Engineer: The target is the gntR-type helix-turn-helix domain of PdxR, a transcriptional regulator of pyridoxine biosynthesis in Corynebacterium glutamicum. The binder is a 125-residue nanobody.

Target sequence: TSIPTQLTEQIRRLVARGILTPGDPLPSSRSLSTQLGVSRGSVVTAYDQLAGEGYLSTARGSGTTINPD

Starting nanobody: DVQLVESGGGSVQAGGSLRLSCAASGKTSSITAMGWFRQAPGKEREGVAAGITSSGNTRYADSVKGRFTVSLDNAENTVYLQMNSLKPEDTALYYCAAFEHVLPNYFTAKSVDYWGQGTQVTVSS

This is the structural model for those sequences.
């Protein structure tokens, strides 16, 4: 299973479990990639997938956060 | 699916050192981070230290920085906690924890996927 798919699944699971809730911030793709020791492209791909699924969005000046739902 | 077994606890005088170990067994391939929490009597369980398996990057509570070192042996699915310069306030039941997610700011008790049974550390003055 690819790194972007793993990241996407793990974040979905945290949302489903209520650990990530609407408005909660996610780290920048740069910061998370550094902390995990993975490519920034892998994190960007995961964040793009999650955004396309409606889980997260980037707000002006606010970074990436979990959407209402 | 995953069992965590801690060892290495005990009693020491203030200023002493202890090394805790925690071995994971079972379906360990899903583990993304391992670490340590502690709970003193009458207090909430608090995070102590954690390490990320993919990078080796570590995180520490402010109260233990410079005194405690967490390390991972990925080949043995084992996390260690080297505790130096121990103080009476470090007295607590220490729990091994394993996570199946990758968000380091969320390495909290609520997001722990597997807990050990705990090992007692007692530091006398």
């Amino acid at each position: 299973t690819s790194i972007p798919t793993q990241l996407t699944e793990q974040i979905r699971r945290l949302v489903a479990r209520g650990i990530l809730t609407p408005g909660d911030p996610l780290p920048s793709s740069r910061s998370l990639s550094t902390q995990l020791g993975v490519s920034r492209g892998s994190v960007v791909t995961a964040y793009d997938q999650l955004a396309g699924e409606g889980y997260l969005s980037t707000a002006r000046g606010s970074g990436t956060t979990i959407n209402p739902d | 699916d995953v069992q965590l077994v801690e060892s290495g606890g005990g009693s020491v005088q203030a200023g002493g050192s202890l090394r805790l170990s925690c071995a994971a067994s079972g379906k360990t391939s899903s583990i993304t981070a391992m670490g340590w929490f502690r709970q003193a009597p009458g207090k909430e369980r608090e995070g102590v230290a954690a390490g990320i398996t993919s990078s080796g990057n570590t995180r520490y509570a402010d109260s233990v920085k410079g005194r405690f070192t967490v390390s991972l042996d990925n080949a043995e699915n084992t996390v260690y906690l080297q505790m130096n310069s121990l103080k009476p306030e470090d007295t607590a039941l220490y729990y091994c924890a394993a996570f199946e997610h990758v968000l380091p700011n969320y390495f909290t008790a609520k997001s722990v996927d597997y807990w050990g049974q705990g090992t007692q550390v007692t530091v006398s003055s």

Where do they meet?

Analyst: At a site spanning helices and loops, where the target's L14, I19, L20, P27, L32 and L36 offer a hydrophobic surface alongside polar Q10 and Q35 and charged R13 and R17. The nanobody approaches mainly with CDR2 and CDR3. Numbering runs sequentially along each chain, without an antibody scheme. All structures and binding effects here are computed, not measured. Each variant is compared with the template, the best design up to that point.

Engineer: Suppose S111I is introduced into the binder's CDR3. What happens to binding?

Analyst: It probably weakens sharply. S111 rests against the target's I19, but with isoleucine no reliable bound structure emerges. A hydrophobic neighbor might seem to suit I19, so the branched side chain may simply lack room.

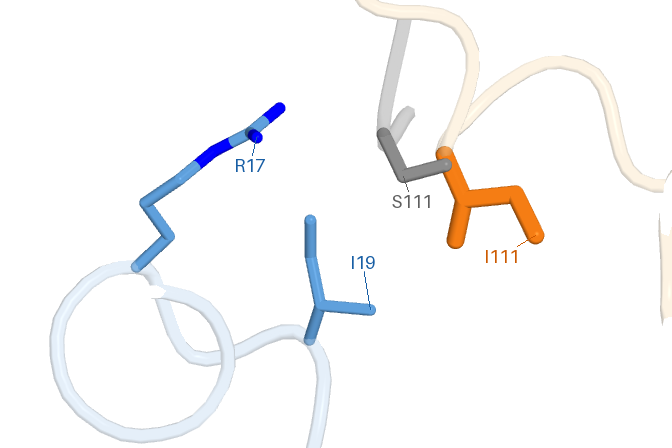
S111I beside the target's R17 and I19, with the old side chain in gray, the new one in orange and target residues in blue. In every panel, a dashed line is a polar contact in that particular model; the text goes by what most predictions agree on, which may be fewer bonds.

Engineer: Is S55A, in CDR2, likely to make the binder stickier?

Analyst: No, likely less sticky. S55 hydrogen-bonds to the backbone of the target's Q35 and touches L36. Alanine keeps the L36 contact but has no hydroxyl for the bond. The binder's N57 also loses its bond to the target's T34 backbone, while settling against Q35. The hydroxyl may help position this loop.

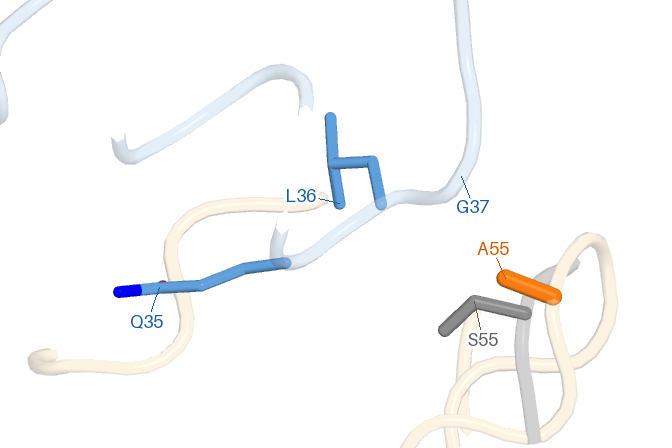
S55A with the target's Q35, L36 and G37.

Engineer: Will S55D let the binder engage the target more strongly?

Analyst: No, far less strongly, by prediction. The serine's contacts with Q35 and L36 give way to an uncertain binding mode. Aspartate normally cannot donate a hydrogen bond, and its charge may sit badly near the target's backbone oxygens.

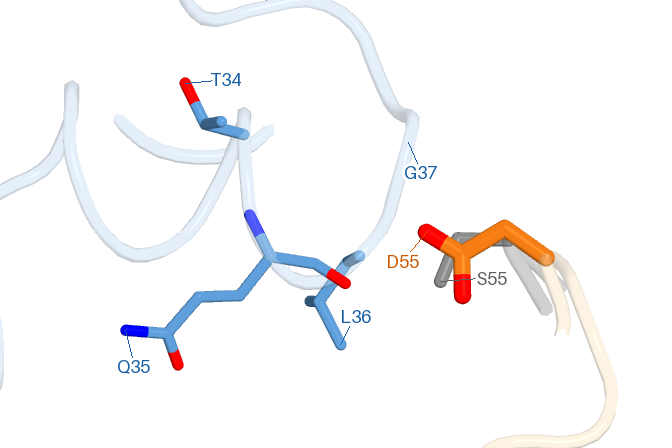
S55D with the target's T34, Q35, L36 and G37.

Engineer: Is binding preserved, improved or reduced following D113Q in CDR3?

Analyst: Greatly reduced, in the prediction. D113 forms salt bridges with the target's R13 and R17. Neutral glutamine cannot make those, and the variant finds no convincing position on the target, though that alone doesn't establish charge as the cause.

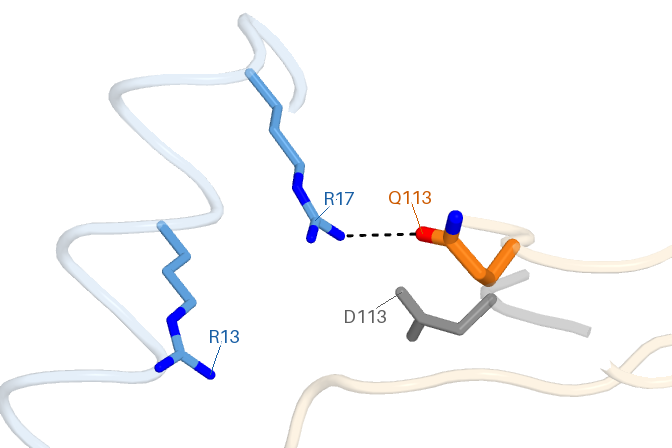
D113Q with the target's R13 and R17.

Engineer: With D113V, does binding suffer?

Analyst: No, it is expected to hold about steady. Valine gives up the salt bridges and only grazes R17, while the binder's N57 gains contact with the target's Q35. The negative charge therefore seems dispensable. The contacts don't explain why valine is tolerated and glutamine isn't. The template keeps D113.

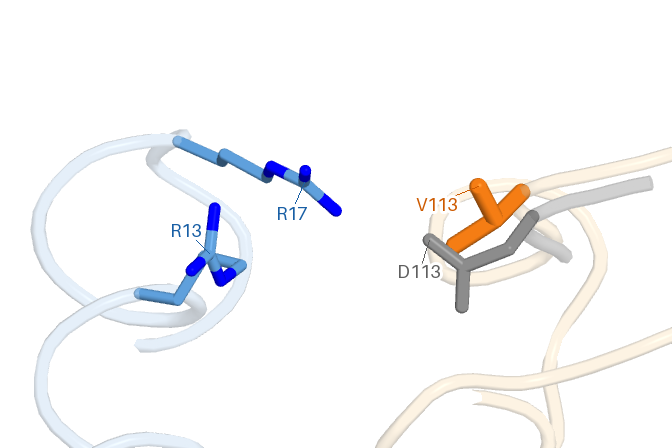
D113V with the target's R13 and R17.

Engineer: What happens if K110A goes into CDR3?

Analyst: Probably little change. The lysine only brushes the target's R17 and I19, and the alanine hydrogen-bonds to R17 through its own backbone. The long, charged side chain appears to contribute little, but with no clear gain, K110 stays.

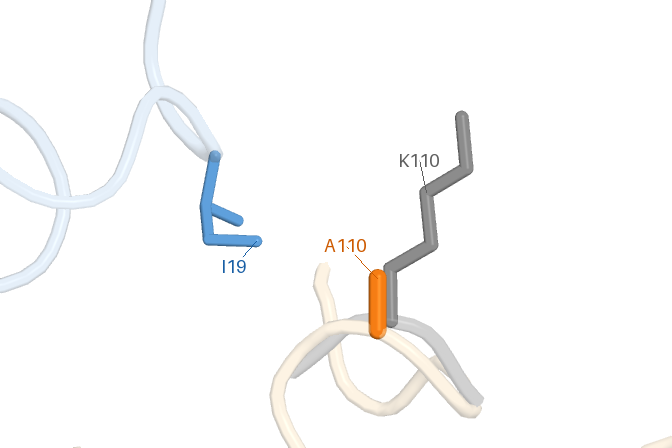
K110A with the target's I19.

Engineer: Is S111N likely to make the binder stickier?

Analyst: No, likely much less sticky. Where serine fits against the target's I19, asparagine leaves the complex without a dependable arrangement. It is polar like serine but larger, which suggests that size matters more than polarity here.

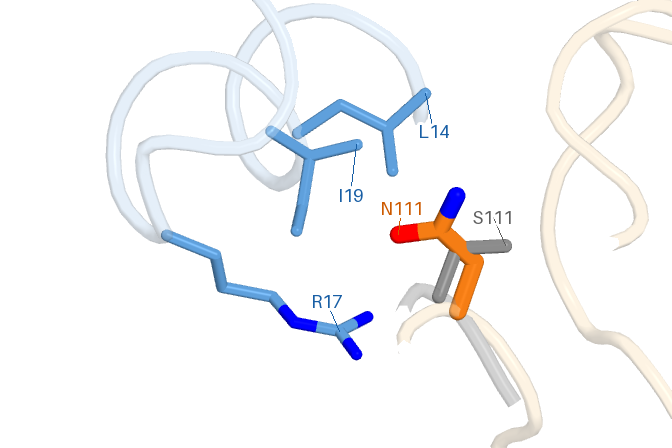
S111N with the target's L14, R17 and I19.

Engineer: Will S111W give stronger engagement?

Analyst: No, the prediction is far weaker. Tryptophan puts a bulky ring system where the serine meets I19, and no credible docking results. Aliphatic, polar and aromatic replacements all fare badly, and all are bigger than serine, pointing to a cramped spot.

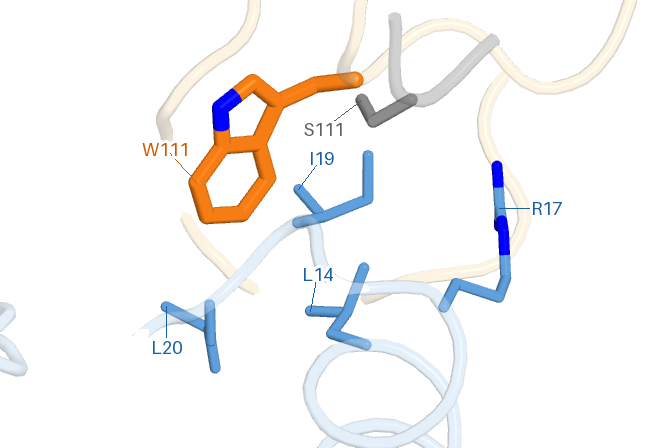
S111W with the target's L14, R17, I19 and L20.

Engineer: Does S55Q preserve, improve or reduce binding?

Analyst: It is predicted to reduce it. Glutamine still touches the target's L36 and reaches G37, bonding to that backbone instead of Q35's. The binder's V102 gains a backbone bond to the target's Q10, but N57 loses its bond to the target's T34, and L103 leaves the target's P27. A short donor aimed at Q35 seems to seat the binder better, so S55 remains.

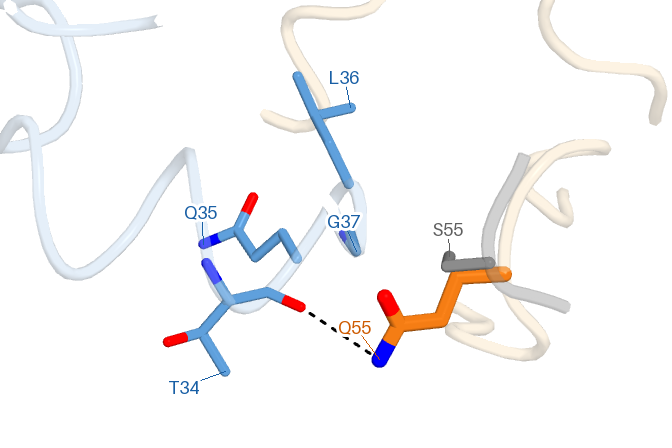
S55Q with the target's T34, Q35, L36 and G37.

Engineer: If Y106D is made in CDR3, does binding suffer?

Analyst: Yes, it is expected to suffer badly. Y106 lies against the target's L20 and hydrogen-bonds to the P25 backbone. With aspartate, the binder has no trustworthy placement. Plausibly, a short charged group cannot cover the leucine, and the target's nearby D24 may repel it.

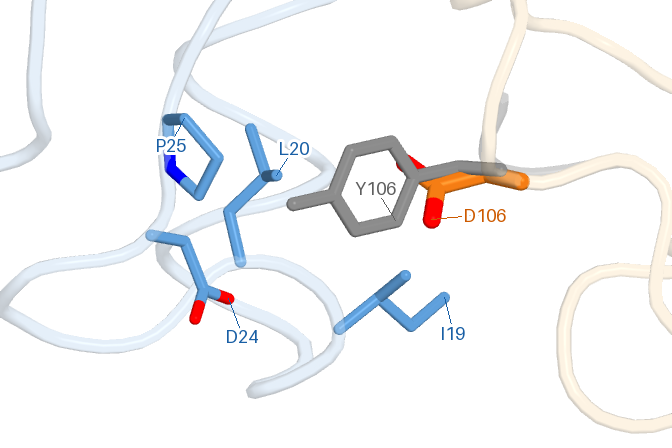
Y106D with the target's I19, L20, D24 and P25.

Engineer: Suppose N57Y is introduced in CDR2. What happens?

Analyst: Binding likely improves. Asparagine hydrogen-bonds to the backbone of the target's T34 and Q35, whereas tyrosine lies against Q35. The broad ring apparently outweighs both those bonds and a lost contact between the binder's L103 and the target's L20. This variant becomes the template.

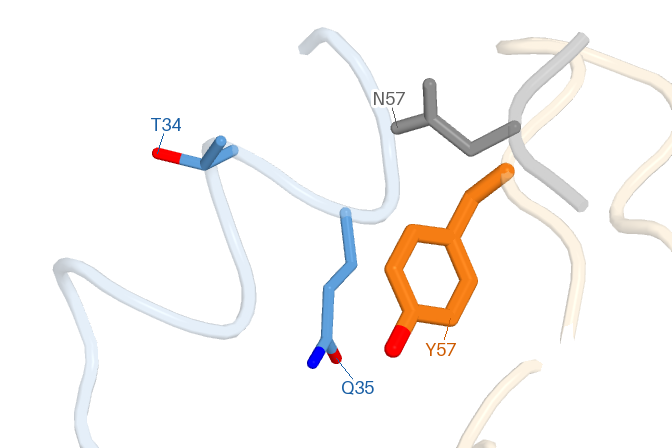
N57Y with the target's T34 and Q35.

Engineer: On that template, is Y57F likely to be stickier?

Analyst: No, likely about unchanged. Phenylalanine leans on the target's Q35 just as tyrosine does. Since only the hydroxyl is removed, the ring seems to supply the benefit. Y57 is carried forward.

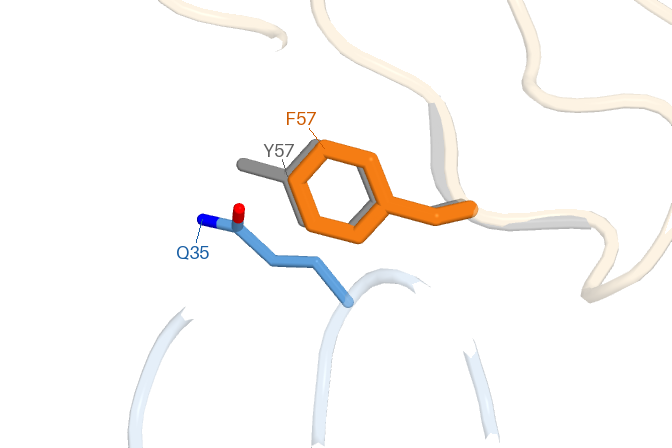
Y57F with the target's Q35.

Engineer: Will T32S, in CDR1, let the binder engage more strongly?

Analyst: Yes, more strongly, according to the prediction. Threonine hardly reaches the target's Q10, while serine hydrogen-bonds to it. In CDR3, H101 also comes against Q10, and the V102 backbone bonds to it. Dropping the methyl group may let both loops close around the glutamine. The template now carries T32S and N57Y.

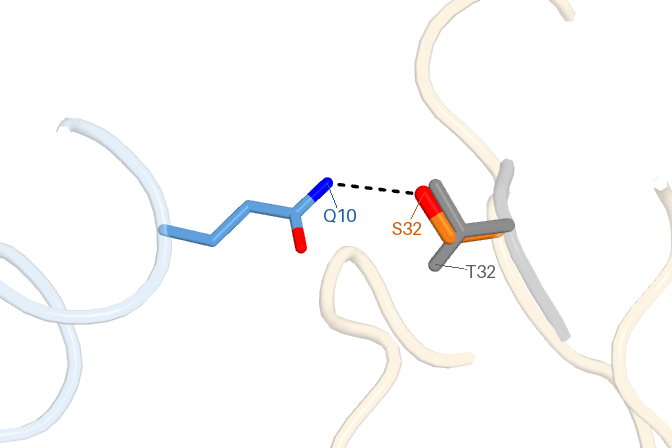
T32S with the target's Q10.

Engineer: Is binding preserved, improved or reduced following Y106H?

Analyst: Predicted binding is reduced. Histidine touches the target's I19 and L20, and the binder's L103 regains L20, but tyrosine's bond to the P25 backbone is gone. The smaller ring probably cannot span that distance.

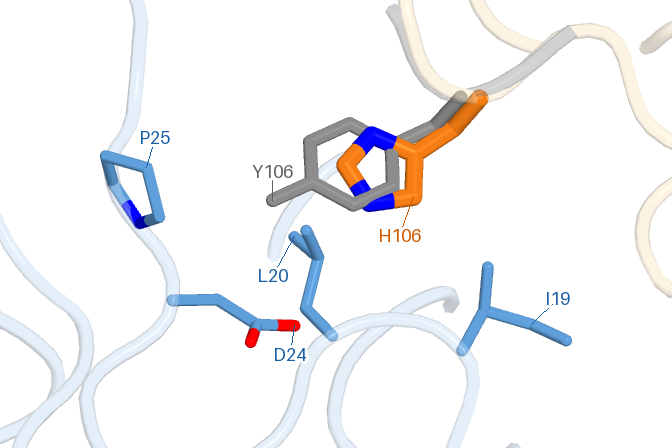
Y106H with the target's I19, L20, D24 and P25.

Engineer: Does binding suffer with Y106M?

Analyst: Yes, it is expected to. Methionine contacts the target's I19 and L20 but lacks tyrosine's bond to P25. The binder's N105 bonds to that backbone instead, while L103 loses the target's P27. A neighbor supplying the bond apparently doesn't make up for the change.

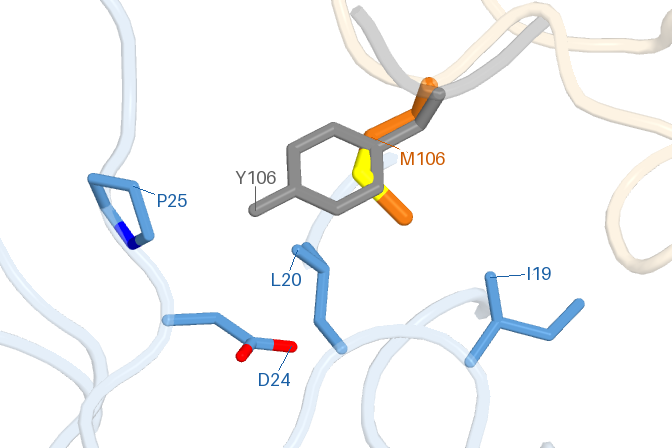
Y106M with the target's I19, L20, D24 and P25.

Engineer: What happens if Y106G is introduced?

Analyst: Binding probably weakens a great deal. Glycine keeps no lasting contact with the target, giving up both L20 and P25. The binder's N105 again bonds to the P25 backbone, but S32 loses its bond to the target's Q10. Removing the side chain likely uncovers L20 and may also loosen CDR3.

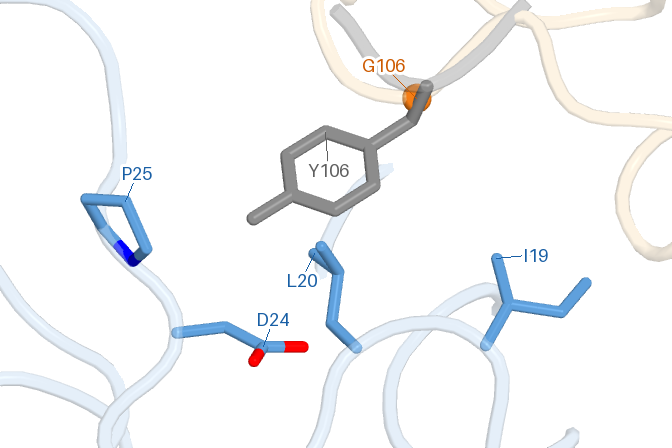
Y106G with the target's I19, L20, D24 and P25.

Engineer: Is Y106L likely to make the binder stickier?

Analyst: No, likely less sticky. Leucine keeps contact with the target's L20 but cannot replace the bond to P25. Substitutions that still cover L20 cost less than glycine or aspartate, yet only tyrosine both covers it and bonds to P25, which may explain its advantage. Y106 stays.

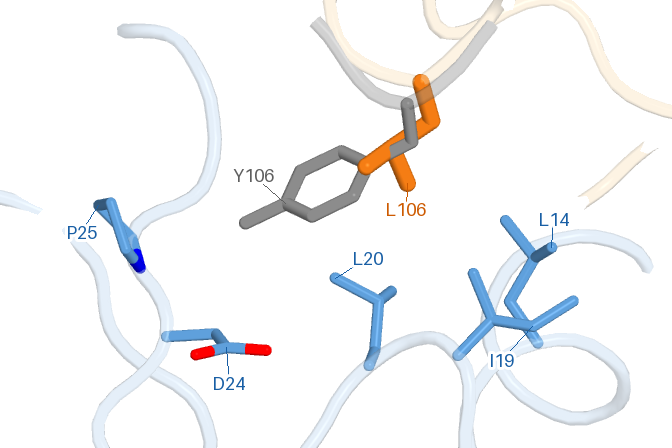
Y106L with the target's L14, I19, L20, D24 and P25.

Engineer: Which design comes out best overall?

Analyst: The one with T32S and N57Y, predicted to bind far better than the starting nanobody, with a confidently modelled interface. In its final structure, Y57 also hydrogen-bonds to the target's Q35, and the K110 backbone to the target's R17.

Final sequence: DVQLVESGGGSVQAGGSLRLSCAASGKTSSISAMGWFRQAPGKEREGVAAGITSSGYTRYADSVKGRFTVSLDNAENTVYLQMNSLKPEDTALYYCAAFEHVLPNYFTAKSVDYWGQGTQVTVSS

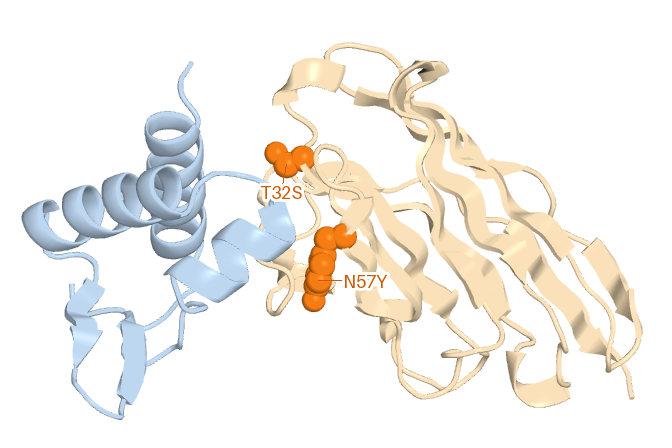
The whole final complex, with the target in pale blue, the binder in pale orange and the side chains that differ from the start as orange spheres.

Engineer: So what does this target want from a binder?

Analyst: The predictions favor hydrophobic coverage bordered by well-placed hydrogen bonds. The binder's L103 covers the target's L14, P27 and L32, I52 and V102 meet L36, H101 meets Q10 and L14, P104 meets Q35, and E100 pairs with R13. Those binder positions are never varied, so their preferences remain untested.

Among the varied positions, the predictions favor serine at 32 to bond with the target's Q10, serine at 55 for the Q35 backbone, and an aromatic ring at 57 against Q35. Position 106 favors tyrosine, which spans L20 and the P25 backbone, and 111 favors the small serine beside I19. Position 110 tolerates alanine. D113 pairs with R13 and R17, though valine does about as well.

The changes predicted to cost most, and so to avoid, are larger side chains at 111, aspartate at 55 or 106, glycine at 106 and glutamine at 113.